A Nanobody Against the Bacterial Protein MoaE

The surface we are looking at combines helices, loops and a stretch of strand, with hydrophobic side chains lying beside charged ones and exposed backbone. It belongs to our target, the bacterial molybdenum cofactor biosynthesis protein MoaE. No experiment stands behind what follows: structures and binding outcomes alike are predictions.

Here is the target: MFSLSSTAIDREALRARVISPAAGGFVSFEGWVRENNEGKEVSALEYEAYAELAVAEGKKIVAEAERFGIIEAECVHRTGALAIGDLAVMVVVSSAHRKAAFEACEYIINEIKSRVPIWKRETYTDGETTWVNCSHQHATGTKS

And here is the starting nanobody: EVQLVESGGGLVQAGGSLRLSCVASGIDISNDRLAWYRQPPGNERDWVATILIGEIRYADSVKGRFTVSRDNAKNTLYLQMNSLEPEDTATYYCWDFDRPIWGQGTLVTVSS

Here is the predicted structure of the unmutated complex.
Amino acid sequence: MFSLSSTAIDREALRARVISPAAGGFVSFEGWVRENNEGKEVSALEYEAYAELAVAEGKKIVAEAERFGIIEAECVHRTGALAIGDLAVMVVVSSAHRKAAFEACEYIINEIKSRVPIWKRETYTDGETTWVNCSHQHATGTKS
Amino acid sequence: EVQLVESGGGLVQAGGSLRLSCVASGIDISNDRLAWYRQPPGNERDWVATILIGEIRYADSVKGRFTVSRDNAKNTLYLQMNSLEPEDTATYYCWDFDRPIWGQGTLVTVSS
């Protein structure tokens, strides 16, 4: 299952959804909102998505991860306003043995970043707003 | 004004080839994470491929048949489509993850 949430992700509730008597391993990934270090302080951060497309692609990605021989996997991504340190995305995976859980968890988060139309908007303390490329900071970082 | 404009669509016989273009204006896309999506008639939009520096990812349904490339001098993203099948019939869109904008789309029709 993949979903978007406009409210805080409940870590314990999400972890509980993949518990199984057949599971010998559990792996999770948590993506957190980081402090901006480009000489500006962030006053607000917002995740936006094309919700129907994001959910459709996210569900495909989680289903594809079954090829690793896992028991259950789920992913929730935040939308809306977040603060530094907030949980932006969580992946949970259970499997009989640890290797499948690690591989599926990495697959899910990597595919989400490559395929799912979710983006981050930062507002700085001086009122400026930029779109943030989490994977690129080099030649295009001057556009803010 | 920032725009992405797709072109190169058309009618083609099964087994044929087309090359789609997505030309960017108002921005330099040479280091952006870019993607192709497609929307088959009456269906939801599906991911096709993503390109970024040093990495290209393809949907399983198009691997080996489609190739993505980028021409920085022309500020253009390409999708080379070979061995086209009727199931490839769709409107194709380019997308820039770093500037959340869509193009208008270009229609590809593959006849059997």

We number each chain sequentially, without an antibody scheme. In the binder's CDR3, F97 lies across target residues S114 through P117, W95 meets P117 and W119, and P100 rests on W119. Its framework covers the target's Y50, L53, E57 and R115. Each mutant is made from the parent, meaning the best design so far.

1. We begin with D28G/F97W/P100L. Binder D28 has no steady contact, while F97 covers the target's S114 through P117 and P100 touches W119. Predicted binding drops sharply, so the parent stays. No reliable pose emerges, and we cannot tell which mutation is responsible.

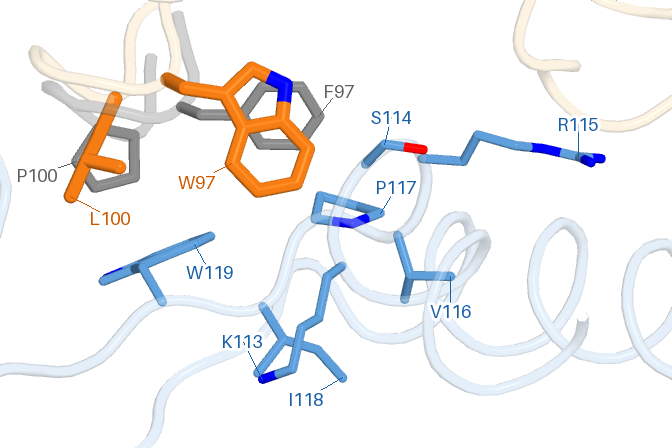
F97W and P100L beside target K113 through W119, with old side chains gray, new ones orange and target residues blue. Each close-up shows one of several predicted models, with close polar atoms joined by dashes; the text follows the consensus of the predictions, so the two can differ.

2. In N31M/W95Y/F97Y, binder N31 has no regular partner, while W95 and F97 share the target's P117 and its neighbors. This binder is expected to bind more weakly, and we set it aside. Its placement is uncertain, though the added hydroxyls might be awkward to bury.

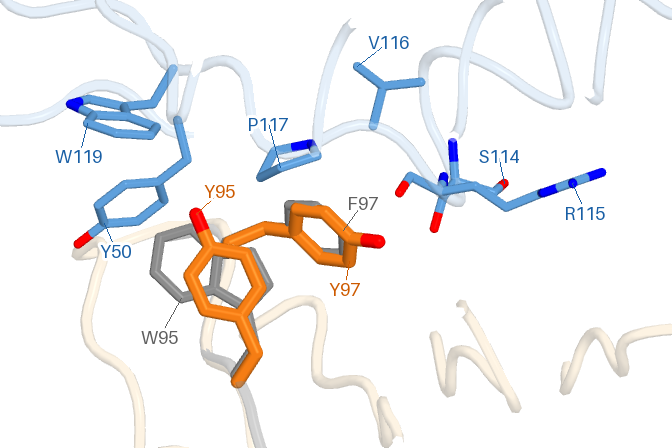
F97Y and W95Y laid onto the parent's pose, near target Y50, P117 and W119.

3. R57Y/W95F/P100W replaces an arginine salt-bridged to target E111 and two residues lying against target W119. The computed verdict is strongly unfavorable. Without a trustworthy pose, we can only suspect that resizing both rings spoils the fit around W119.

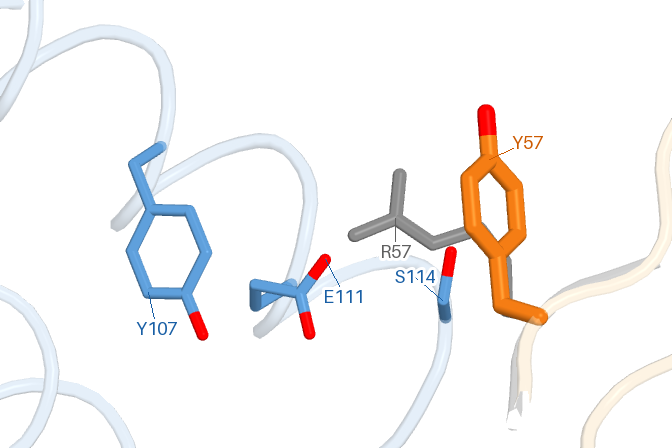
R57Y overlaid on the parent's pose, with target Y107, E111 and S114.

4. R57N/F97M/P100Q changes the binder's partners for target E111, the S114 stretch and W119, respectively. Binding falls steeply in the model, and the starting design remains the parent. The complex is poorly defined; flexible chains may be poor substitutes for rigid rings.

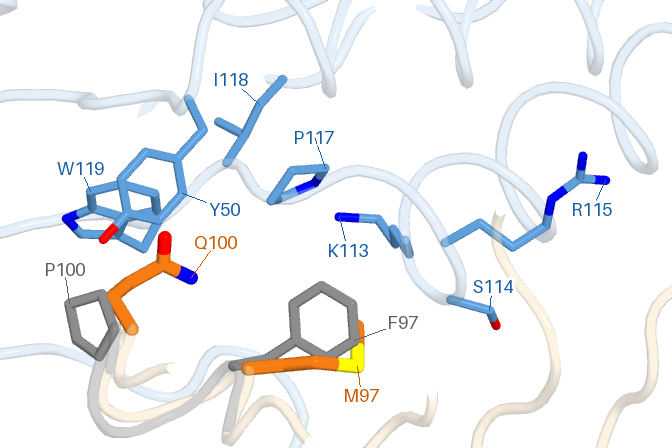
F97M and P100Q placed on the parent's pose, near target S114, P117 and W119.

5. Now take R33K/L52S/F97W. Binder R33 grazes target K113, L52 has no steady contact, and F97 covers S114 through P117. The mutant is predicted to bind more strongly and becomes the parent. The pose shifts: K33 hydrogen-bonds to the backbone of target K113, W97 extends its packing to target I118, and binder T50 stops packing against S114. The new bond and broader ring plausibly help, though we cannot divide the credit. F97W also appeared in the first mutant, so its companions matter.

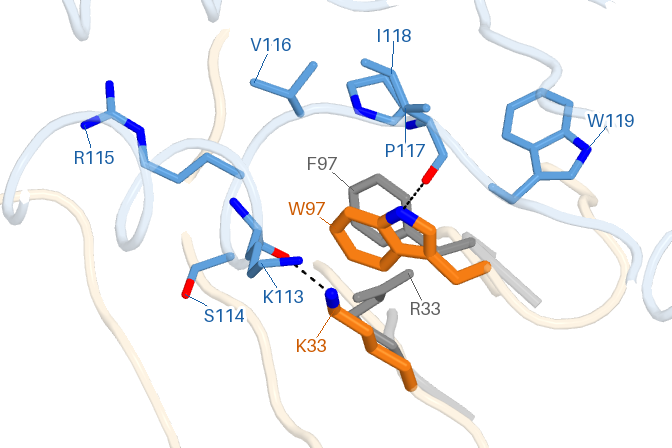
F97W and R33K beside target K113 through W119.

6. R99H alone replaces an arginine that just brushes target C134. The prediction is favorable, and we carry it forward. H99 itself has no steady contact, but the binder moves, and its W97 trades packing on target R115 for a hydrogen bond to the V116 backbone. The benefit may therefore be indirect, through how CDR3 sits.

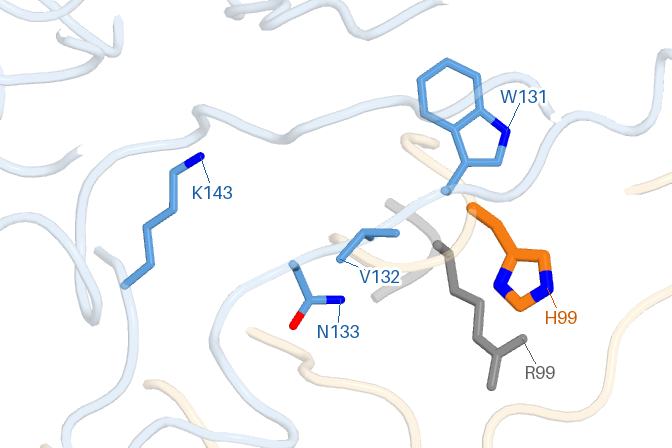
R99H near target W131, V132 and N133.

7. Next is D32M/R57S/D98G. Binder D32 has no steady partner, R57 engages target E111 and S114, and D98 hydrogen-bonds to target N133. Modelled binding rises, making this the parent. The E111 salt bridge goes, as does W97's packing on target P117. In exchange, M32 packs against N133, binder D96 and the K33 backbone hydrogen-bond to it, and the binder's N31 backbone bonds to target S135. Perhaps methionine's nonpolar surface and glycine's small size together let this target loop settle closer.

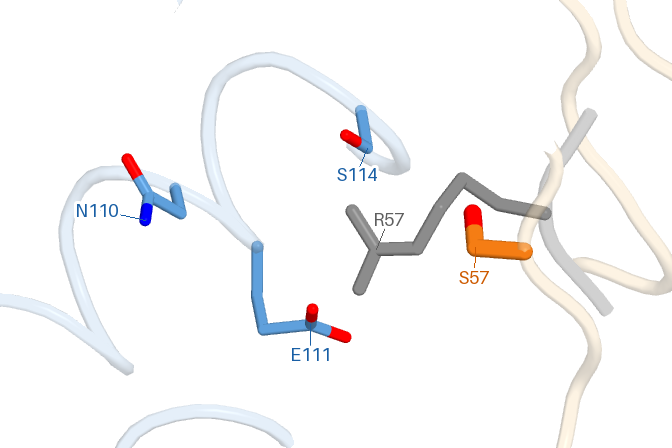
R57S beside target N110, E111 and S114.

8. P100E changes only the proline resting against target W119 and W131. With it, the binder is expected to bind far more weakly, so we keep proline. There is no dependable pose, but a compact, nonpolar ring probably suits these tryptophans while also holding CDR3 in shape.

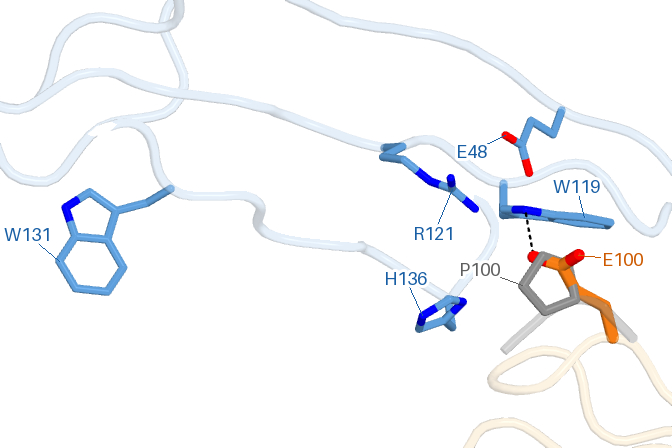
P100E among target E48, W119, R121 and W131.

9. Consider K33P/T50F/H99Y. Binder K33 hydrogen-bonds to target K113 and N133, T50 bonds to the S114 backbone, and H99 skims W131. The computed call is heavily unfavorable, with no clear pose. Proline lacks a backbone NH and phenylalanine lacks a hydroxyl, so lost hydrogen bonds are a reasonable guess.

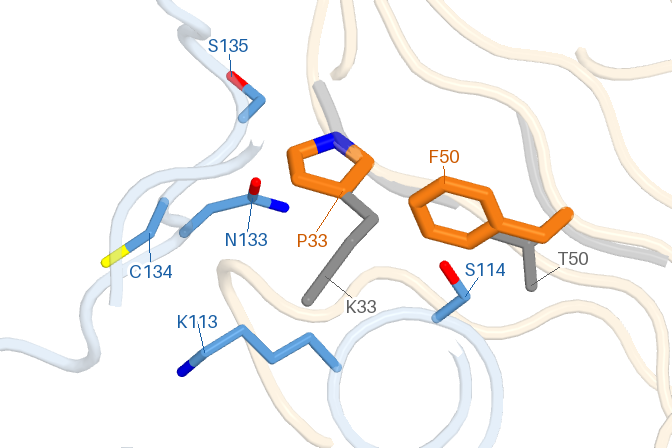
K33P and T50F superimposed on the parent's pose, with target K113, S114 and N133.

10. In S52R/D96S/G98A, binder D96 bonds to target N133, while S52 lightly touches S135 and G98 grazes W131 through N133. Predicted binding drops a long way. S96 has no steady contact and R52 makes only glancing ones. Binder N31 and K33 lose their backbone bonds to the target loop, and M32 loses its packing, suggesting that these contacts depend on one another.

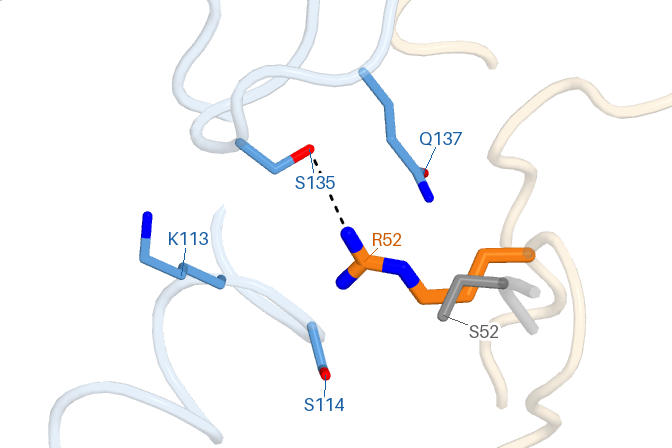
S52R near target K113, S114 and S135.

11. K33Y/E55G/P100V alters the lysine bonded to target K113 and N133, a glutamate just reaching T142, and the proline on W119 and W131. The modelled binder holds on much more weakly. We get no credible pose, although losing either lysine or proline could account for the result.

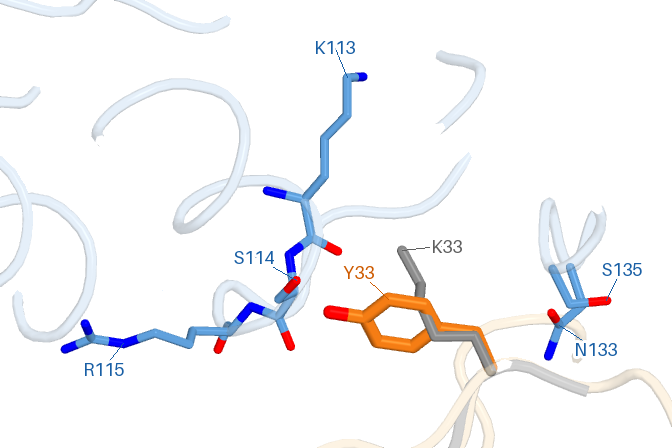
K33Y laid onto the parent's pose, beside target K113, N133 and S135.

12. T50D/I53D/P100G changes the binder's contacts with target S114, H136 and the tryptophan pair, respectively. The prediction is strongly unfavorable, and the placement unresolved. Burying new charges could be costly, as could replacing a rigid proline with glycine.

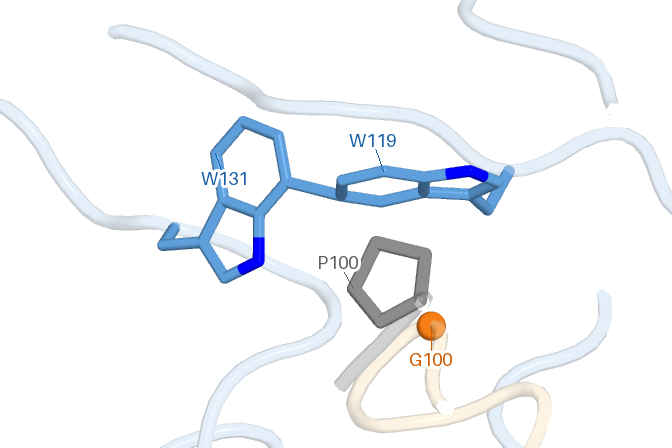
P100G beside target W119 and W131.

13. With I53E/D96G/P100K, we replace residues touching target H136, N133 and those same tryptophans. Computed binding falls sharply. In a shifted pose, K100 still packs against target W119 and forms a salt bridge with E48, but E53 and G96 have no steady contacts, and CDR1 loses its backbone bonds to N133 and S135. The new salt bridge apparently cannot repay those losses.

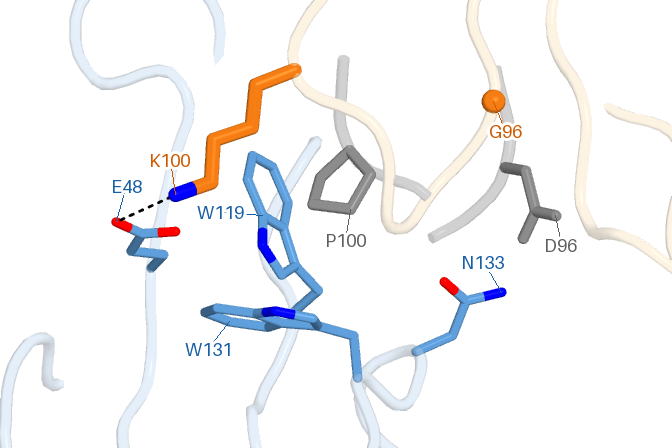
P100K and D96G with target E48, W119, W131 and N133.

14. S52A/S57N/G98R involves only light contacts, with target S135, S114 and W131 through N133, respectively. This mutant is predicted to bind far more weakly. N57 gains a hydrogen bond to S114, yet binder N31, M32 and K33 all lose contacts with the target's N133 loop. Arginine may crowd the space that glycine leaves open, though it is not tested alone.

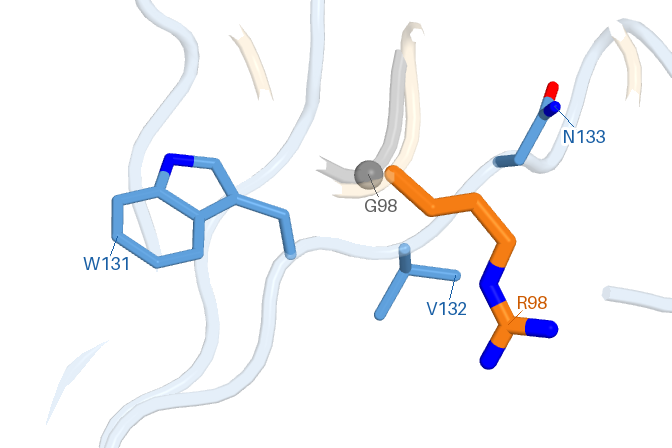
G98R beside target W131, V132 and N133.

15. In M32N/K33T/H99V, binder M32 lies against target N133, K33 engages K113, N133 and S135, and H99 brushes W131. The model's verdict is very unfavorable. T33 hydrogen-bonds to N133, but N32 has no steady contact, and the bonds from binder N31 and D96 disappear. The shorter side chains seem unable to support the same network.

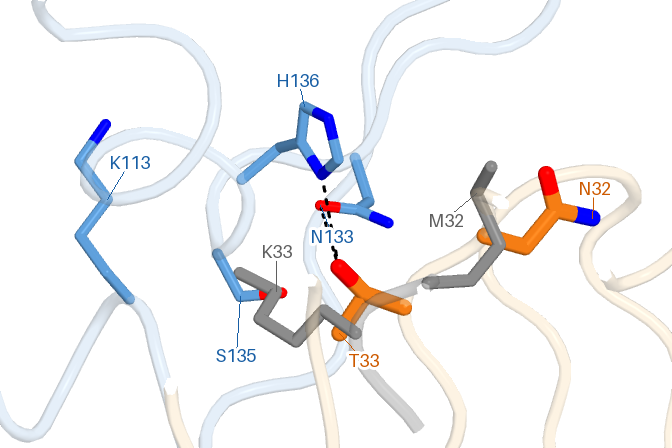
K33T and M32N near target K113, N133 and S135.

16. S57R/G98D/H99G restores two starting residues and removes the histidine. In the parent, S57 grazes target S114, and G98 and H99 skim W131. Predicted binding drops, and the parent stays. As the pose shifts, R57 regains its salt bridge to target E111 and D98 bonds to H136, but CDR1 loses its backbone bonds to N133 and S135 and its M32 packing. Those loop contacts appear to be worth more.

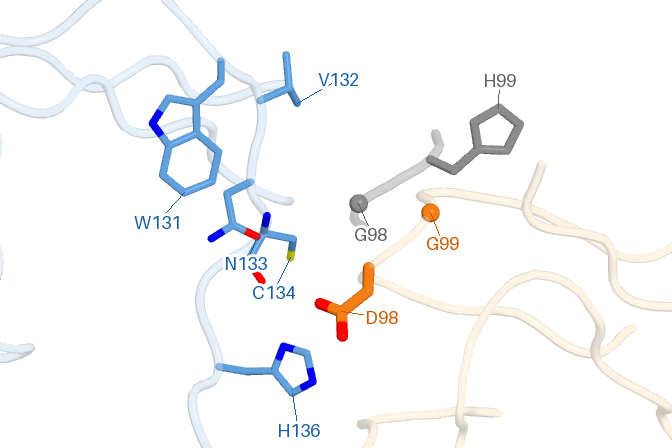
G98D and H99G near target W131, N133 and H136.

The best design overall is therefore mutant 7, carrying D32M/R33K/L52S/R57S/F97W/D98G/R99H. It is predicted to bind far better than the start, with a confidently modelled interface.

Here is its sequence: EVQLVESGGGLVQAGGSLRLSCVASGIDISNMKLAWYRQPPGNERDWVATISIGEISYADSVKGRFTVSRDNAKNTLYLQMNSLEPEDTATYYCWDWGHPIWGQGTLVTVSS

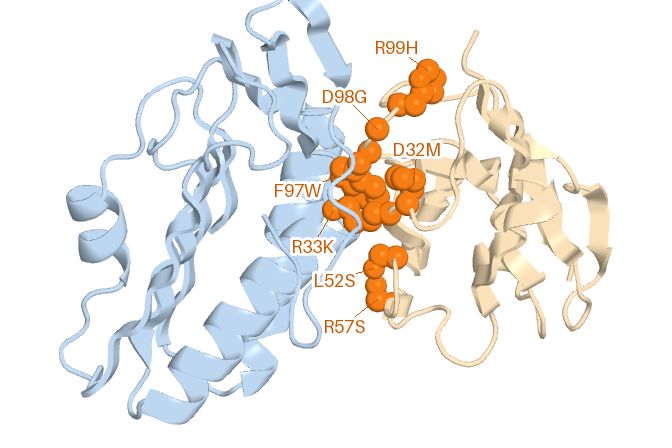
The whole final complex, with the target pale blue, the binder pale orange and side chains that differ from the start as orange spheres.

So what does MoaE want? The predictions favor a core of rings in the binder: W95 against target P117 and W119, W97 on W119 and hydrogen-bonded to the V116 and I118 backbone, and P100 against W119 and W131. Every mutant lacking that proline fares much worse, although only P100E isolates it. The binder's framework residues Y37, R45, W47 and W102 cover the patch around target L53 and E57, but are never varied.

Around that core, the predictions favor lysine at binder position 33 and threonine at 50, bonding to the target backbone at K113 and S114, and histidine over arginine at 99. They also favor a hold on the target loop from N133 to H136, using the binder's nonpolar M32 and I53, its D96 carboxylate and its CDR1 backbone, with glycine at 98 perhaps leaving room. Most of these preferences are inferred from combined mutations. What the predictions discourage is replacing P100, adding bulk at 98, or gaining a salt bridge at the cost of that loop network.